Scientist: The target is an anti-sigma factor antagonist from Paracoccus, with this sequence: MELTANDQGEQVVVTLAEPRIDAAIATRFKDTMREIITKHRKPVLVDMRSVQFMDSSGLGAMIAVHKAMPQGVHLTLQDLTPDVMRVFRLTRMDSVFQIKASGDQQEMTT

The starting design is a 77-residue minibinder: SPEAEARAFSERYPEAVKSVMYDMLLEGAMERPEEEAFRIFGRRFSERFPGEAREIPGPEETFRRVHRVVHGLQSPQ

Predicted starting complex, target first:
Amino acid sequence: MELTANDQGEQVVVTLAEPRIDAAIATRFKDTMREIITKHRKPVLVDMRSVQFMDSSGLGAMIAVHKAMPQGVHLTLQDLTPDVMRVFRLTRMDSVFQIKASGDQQEMTT
Amino acid sequence: SPEAEARAFSERYPEAVKSVMYDMLLEGAMERPEEEAFRIFGRRFSERFPGEAREIPGPEETFRRVHRVVHGLQSPQ
Repeated sequence: MELTANDQGEQVVVTLAEPRIDAAIATRFKDTMREIITKHRKPVLVDMRSVQFMDSSGLGAMIAVHKAMPQGVHLTLQDLTPDVMRVFRLTRMDSVFQIKASGDQQEMTT
Repeated sequence: SPEAEARAFSERYPEAVKSVMYDMLLEGAMERPEEEAFRIFGRRFSERFPGEAREIPGPEETFRRVHRVVHGLQSPQ
């Protein structure tokens, strides 16, 4: 499972380099994320731009990760691909998670 | 189309779909045999959202379309 965590001080950026988050890796993904949460106990940003597919097992694992976040500590999912976003919207899980895209930010410098 | 109907259902009853799907996904109920997953959804939808359930002939049947879309994205057939 290709997952890296980079502690940037104010948040941990998790890069999820797996093309599929499905039943084959859902438990390992969930367990690894819980370890990151427990170790750092700060906001987590999951970069999902490489994830092309997510099934019900993957989505369930993501919900478990969300539930494991400490009170007031945010989990943000970034750059969901169109197919993954479609599954989130169909299940209404898009209203459960903080989801953002890199292009949503205002210009940071001129 | 079945996907468009599934999307329309999810958009019409957003709180009901969110509430039932959250628990089912977290508990792994979507991984059970399809007919069991449909029945679980229908029962929980009707128990938690009885007003909305009276507006629909069968939330179990409507959920079948949602499940097929989610399943089709993960399982070619």

What does the site look like?

Colleague: It is mostly helical, with a hydrophobic surface formed by target L59, I63, V87, L90, M93 and V96. The binder lays its second and fifth helices across it. At the edges, binder E3 forms a salt bridge with target R86, while binder S10, E31 and Q74 make hydrogen bonds. All the structures and binding changes we discuss are computed, and none has been checked by measurement.

Scientist: The first step is E31->D in the binder. What happens?

Colleague: Predicted binding is far weaker, so the starting design remains the incumbent, our best so far. E31 reaches from a loop to hydrogen-bond with target S57. Aspartate keeps the charge but is one carbon shorter and may fall short, though the variant's placement is too uncertain to tell.

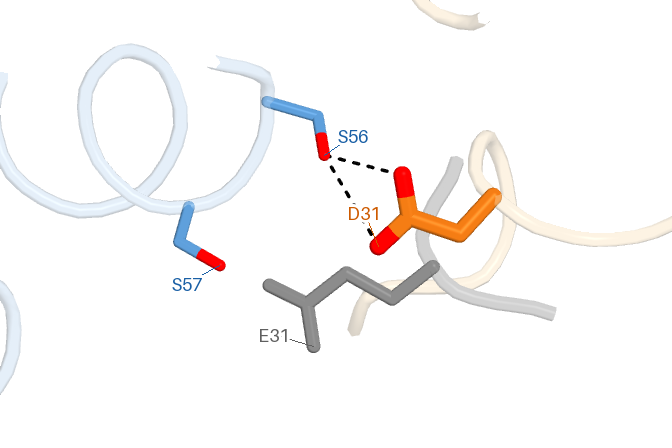
E31->D beside target S56 and S57, with the old side chain gray, the new one orange and target residues blue. Only one of the repeated predictions is pictured each time, with dashes for its possible hydrogen bonds; the discussion ignores those that don't recur across predictions.

Scientist: What about E3->Q, in the first helix?

Colleague: It scores far below the incumbent, and no reliable complex emerges. Glutamine has about the shape of glutamate but lacks the charge needed for the salt bridge to target R86, which suggests that the charge matters here.

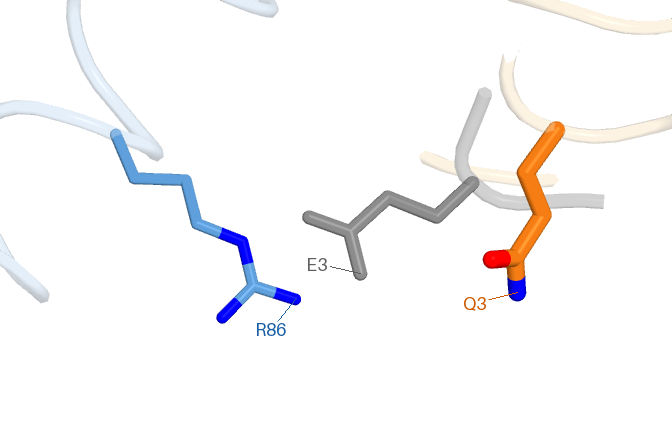
E3->Q near target R86, overlaid on the earlier pose.

Scientist: And V66->M + V70->Q, in the fifth helix?

Colleague: The pair is predicted to be strongly deleterious. Binder V66 rests against target L90, and V70 grazes L90 and T91. A longer side chain and a polar one may fit poorly around that leucine, but without a dependable structure I cannot blame either.

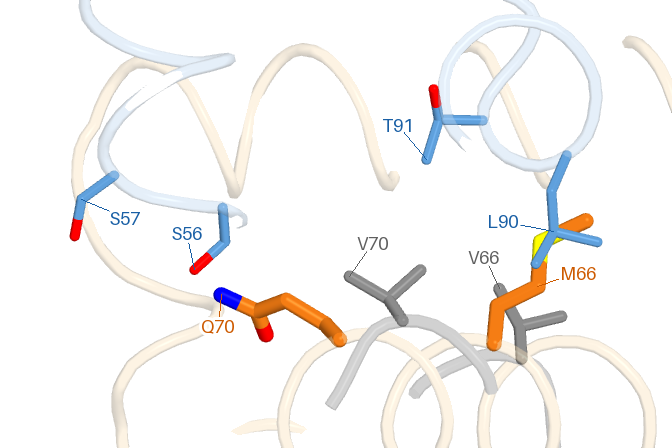
V66->M + V70->Q with target S56, S57, L90 and T91, overlaid on the earlier pose.

Scientist: How does V17->T fare?

Colleague: It is predicted to destabilize the complex greatly. V17, in the second helix, lies against target T91 and R92, whereas the variant finds no clear position. Threonine swaps a methyl for a hydroxyl, which is probably costly to bury without a hydrogen-bond partner.

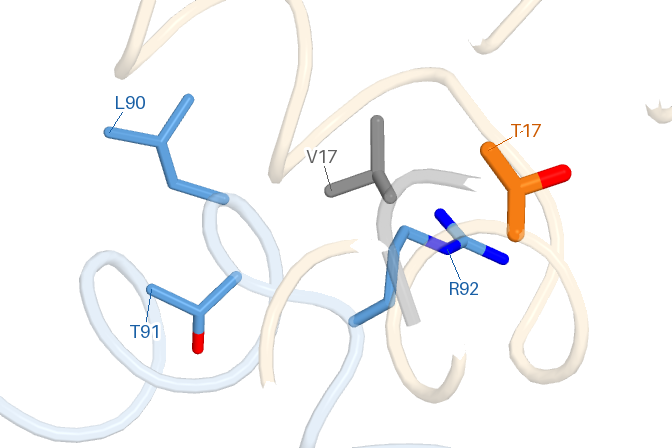
V17->T with target L90, T91 and R92, overlaid on the earlier pose.

Scientist: What does R7->M + S10->N do?

Colleague: Predicted binding is much weaker. Both sit in the first helix, where R7 only brushes target L90, while S10 nestles against it and hydrogen-bonds to its backbone. Asparagine might not reproduce that geometry, but the new contacts are uncertain and the methionine could contribute too.

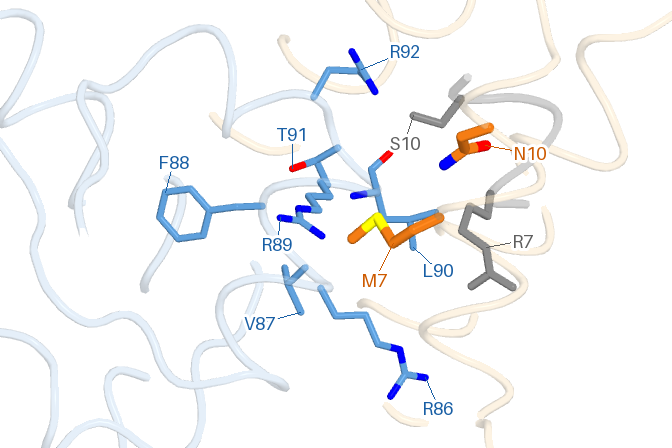
R7->M + S10->N beside target R86 through R92, overlaid on the earlier pose.

Scientist: The next step is S10->A + L26->E + M30->L. How does it compare?

Colleague: It scores far below the incumbent, with no trustworthy arrangement of the chains. Alanine removes the hydroxyl of binder S10. Glutamate puts a charge where binder L26 covers target I63, A64 and K67, and the loop mutation alters the contact with target S56. The first two are plausible costs, though this step cannot separate them.

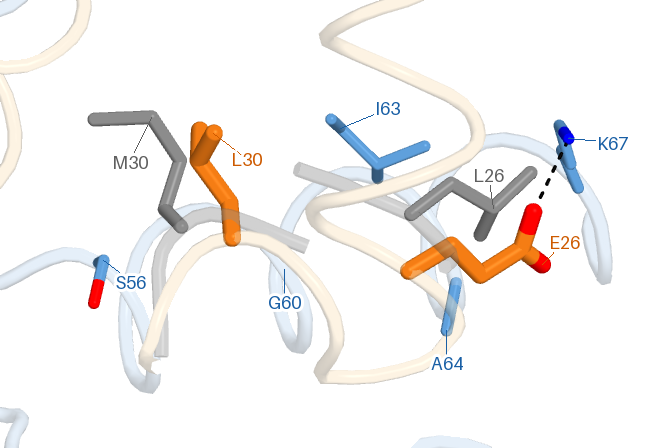
L26->E + M30->L with target S56, G60, I63, A64 and K67.

Scientist: And Y22->N + V70->T?

Colleague: That is predicted to be highly deleterious. Binder Y22, in the second helix, spans target I63, M93 and V96, a patch that a small polar asparagine is unlikely to cover. Threonine also adds polarity near target L90 and T91. The variant cannot be placed reliably, so both explanations are inferences.

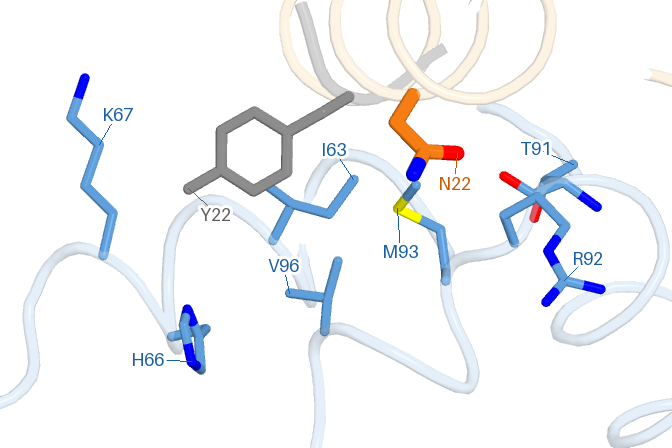
Y22->N with target I63, K67, M93 and V96, overlaid on the earlier pose.

Scientist: What comes of A6->L + V70->I?

Colleague: It is predicted to be about neutral, and the incumbent stays. Binder L6 leans on target L90, which alanine only skimmed, and binder E3 and R7 close in on it too. Meanwhile I70 keeps just a faint contact with target T91, and binder Q74 loses target F53. Extra packing around L90 brings no net gain here.

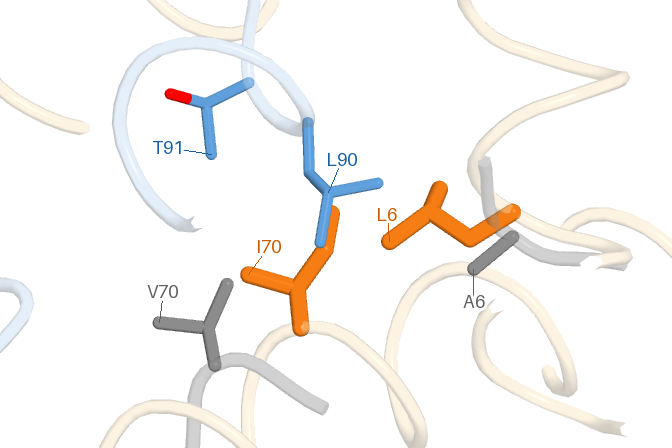
A6->L + V70->I beside target L90 and T91.

Scientist: Back in the loop, what about E31->Q?

Colleague: Predicted binding is far weaker, with no settled pose. Glutamine has the reach of glutamate and could in principle still hydrogen-bond to target S57, so that contact alone does not explain the result.

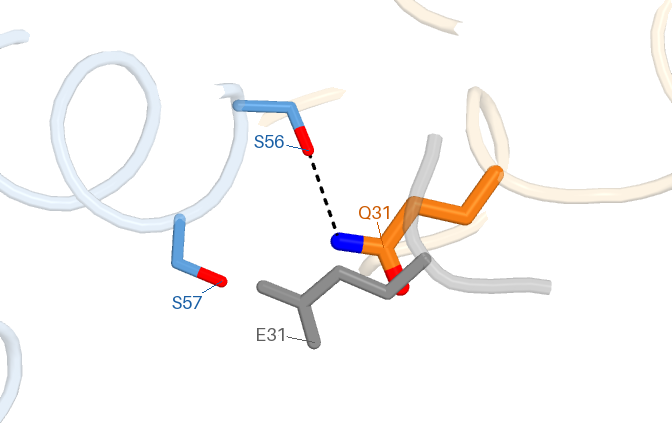
E31->Q beside target S56 and S57.

Scientist: How about S10->L + R39->E + Q74->L?

Colleague: Together they are predicted to destabilize the complex severely. Binder Q74, in the fifth helix, lies along target F53 and D55 and hydrogen-bonds to the S56 backbone. Leucine side chains can replace neither that bond nor the one from S10. R39, in the third helix, has no consistent target contact. Lost polar contacts are a reasonable guess, since the new interface is undefined.

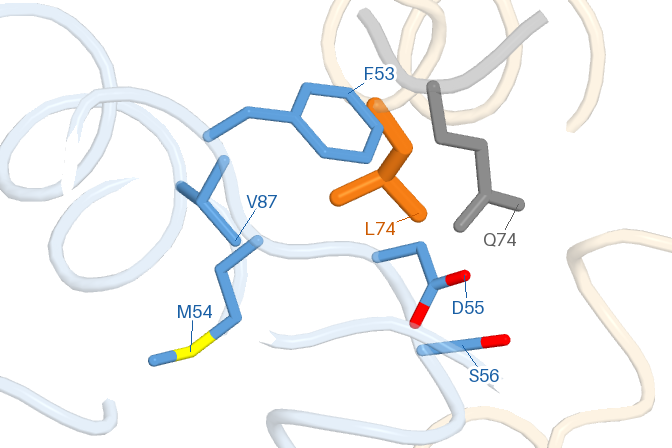
Q74->L with target F53, M54, D55, S56 and V87.

Scientist: And K18->P + M21->F + L26->E, all in the second helix?

Colleague: The variant scores far below the incumbent and has no convincing bound position. Binder K18 lies across target R92, S95 and V96, and M21 meets target T91. Proline may distort the helix, phenylalanine may crowd the interface, and glutamate again replaces a hydrophobic contact. Any of them could be responsible.

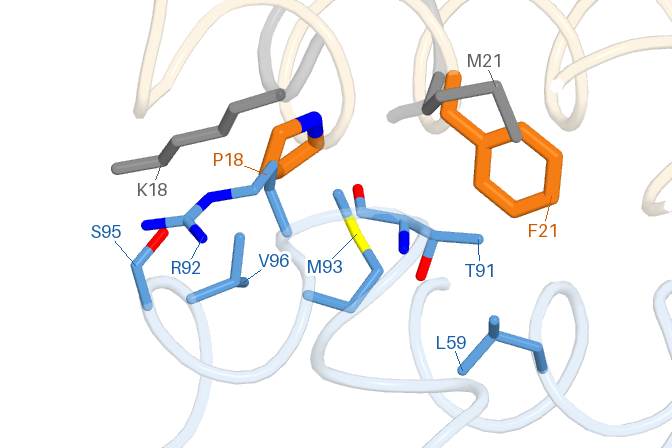
K18->P + M21->F with target T91, R92, S95 and V96, overlaid on the earlier pose.

Scientist: What does L25->I + E31->L give?

Colleague: Predicted binding is stronger, and this becomes the incumbent. In the second helix, I25 keeps target L59, I63 and M93 and trades S56 for T91. L31 gives up the hydrogen bond and only grazes target S56 and S57. Elsewhere, binder S10 loses its backbone bond but gains target R92, and binder L73 gains target L90. The branched isoleucine may reseat the helix favorably, although neither mutation is tested alone.

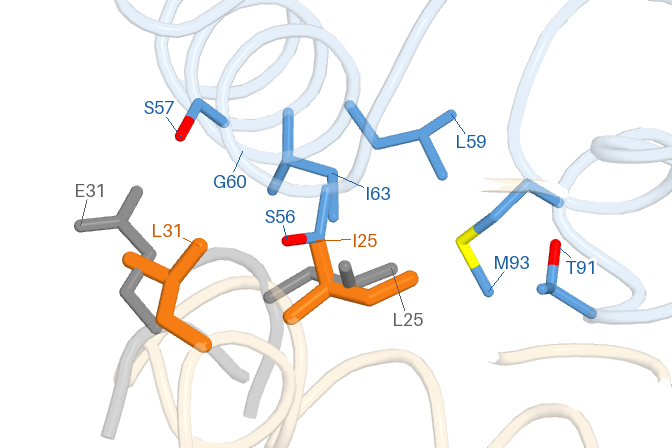
L25->I + E31->L with target S56, S57, L59, I63, T91 and M93.

Scientist: On that background, what about V66->Y?

Colleague: It is predicted to be beneficial and is carried forward. By now binder V66 has no steady contact with the target. Tyrosine reaches target L90, packing against it and hydrogen-bonding to its backbone. A ring tipped with a hydroxyl seems to suit a spot that offers both a nonpolar side chain and an accessible backbone.

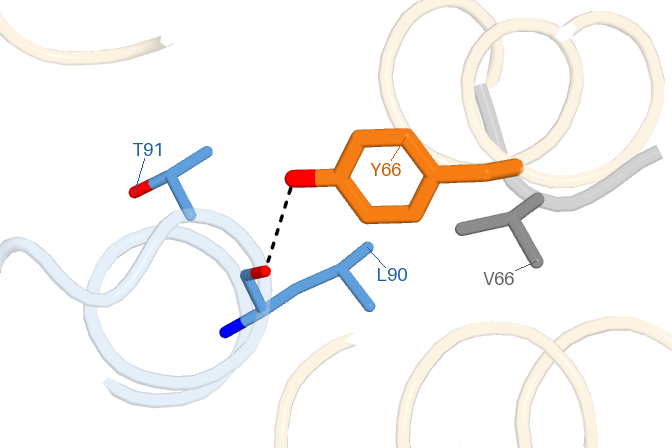
V66->Y beside target L90 and T91.

Scientist: And S10->A by itself?

Colleague: It scores far below the new incumbent, and its docking is uncertain. At this stage binder S10 touches target R92 without the hydrogen bond to L90, so I cannot simply blame a broken bond. Still, alanine differs only by the missing hydroxyl, which implies a role for that group.

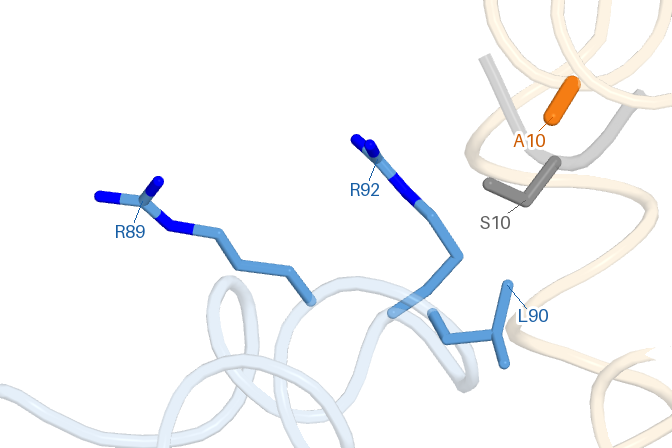
S10->A with target R89, L90 and R92, overlaid on the earlier pose.

Scientist: How does I25->F + M30->L + P76->R compare?

Colleague: It is predicted to stabilize the complex, and all three mutations join the incumbent. Just before this step, binder I25 contacts target L59, I63 and M93; F25 holds those and adds S56 and T91. L30 meets target S56 as methionine did, while R76, in the tail, only brushes target R20 and F53, where proline rested on F53. Binder S10 also regains its bond to the L90 backbone. The ring plausibly fills the hydrophobic patch better, but the credit belongs to the set.

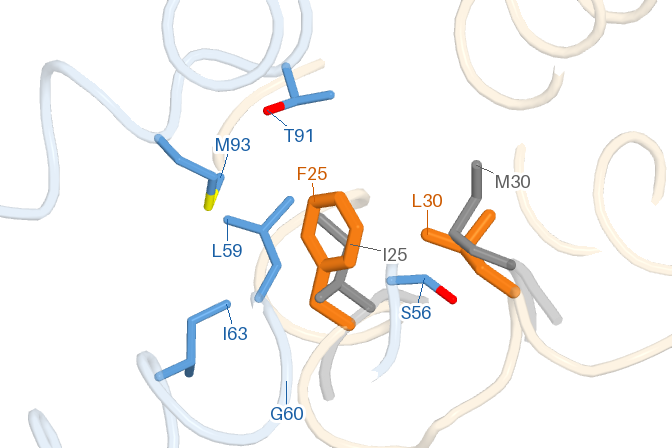
I25->F + M30->L with target S56, L59, I63, T91 and M93.

Scientist: What about R7->E + R12->A + Q74->L?

Colleague: Predicted binding is much weaker, and no credible complex forms. Binder R7 makes only glancing contact with target L90, and R12 has no regular partner, whereas Q74 sits against target D55 and S56. Leucine may be a poor match for that polar edge, though both steps containing it also change the binder's charge.

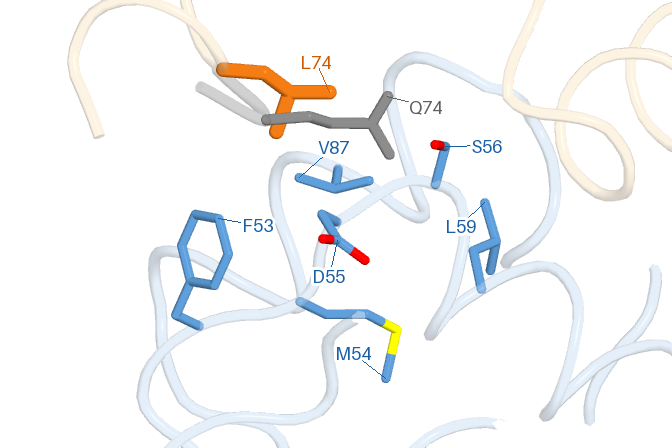
Q74->L among target F53, D55, S56, L59 and V87.

Scientist: And P14->A + F25->L + L31->E?

Colleague: The combination is predicted to be strongly deleterious. It replaces binder P14, which touches target R92, and restores the starting residues at 25 and 31. Losing the ring's broad coverage may hurt, but the new contacts are unclear and the effects cannot be separated.

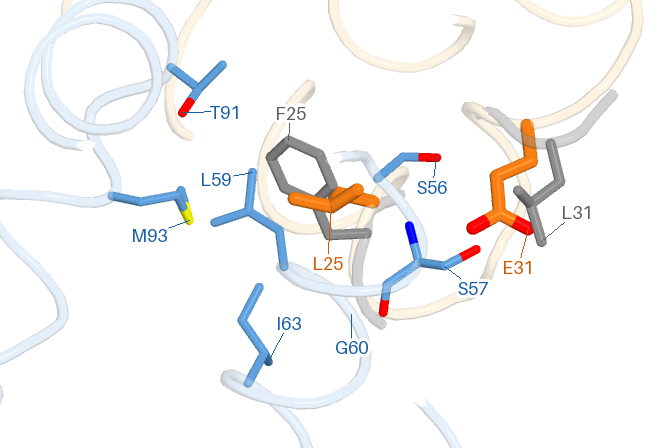
F25->L + L31->E with target S56, S57, L59, I63 and M93, overlaid on the earlier pose.

Scientist: What does S1->Q do, at the binder's amino terminus?

Colleague: It scores far below the incumbent, with no reliable placement. S1 has no lasting contact with the target, so the contacts do not explain this. That is a reason for caution in interpreting the other large drops.

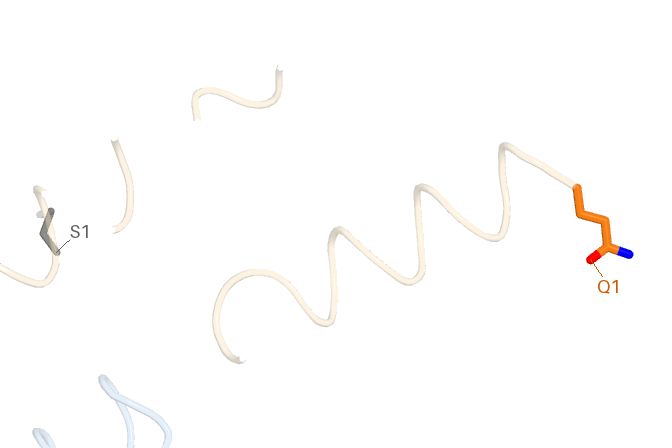
S1->Q overlaid on the earlier pose, with no target residue close enough to draw.

Scientist: And A6->E + L73->Q + Q77->A?

Colleague: Predicted binding is far weaker, and the incumbent is kept. Binder L73 presses on target V87, while A6 and Q77 lightly touch target L90 and R20, respectively. Polar groups beside V87 and L90 are probably unfavorable, although there is no firm structure to show which mutation matters.

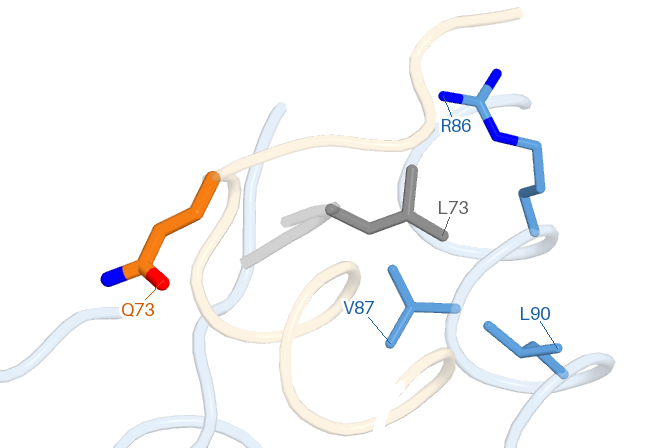
L73->Q with target R86, V87 and L90, overlaid on the earlier pose.

Scientist: Which design is best overall?

Colleague: The one carrying L25->F + M30->L + E31->L + V66->Y + P76->R, with position 25 passing through isoleucine. It scores far above the start, and its interface is predicted with confidence. Its sequence is: SPEAEARAFSERYPEAVKSVMYDMFLEGALLRPEEEAFRIFGRRFSERFPGEAREIPGPEETFRRYHRVVHGLQSRQ

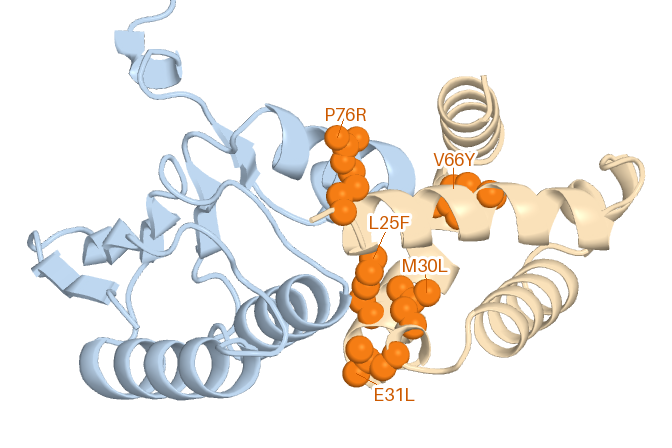
The whole final complex, with the target pale blue, the binder pale orange and side chains that differ from the start as orange spheres.

Scientist: So what does this target want from a binder?

Colleague: The predictions favor a broad hydrophobic face on the second helix. Binder Y22, F25 and L26 cover the patch around target L59, I63 and M93, while binder P14, V17, K18 and M21 line the stretch from target T91 to V96. On the fifth helix, they favor nonpolar V70 and L73 near target L90 and V87, and tyrosine at 66, the only gain traced to a single mutation.

Around that core, the preferred design keeps specific polar residues: S10 and Y66 bonding to the target's L90 backbone, E3 pairing with target R86, and Q74 beside target D55 and S56. The hydrogen bond to target S57 appears dispensable, at least with leucine at 31 and a change at 25, although aspartate or glutamine alone at 31 scores poorly.

The predictions argue against neutralizing E3, removing the S10 hydroxyl or making V17 polar. More tentatively, because these mutations come in groups, they disfavor polar replacements at 22, 26, 70 and 73, proline at 18 and leucine at 74.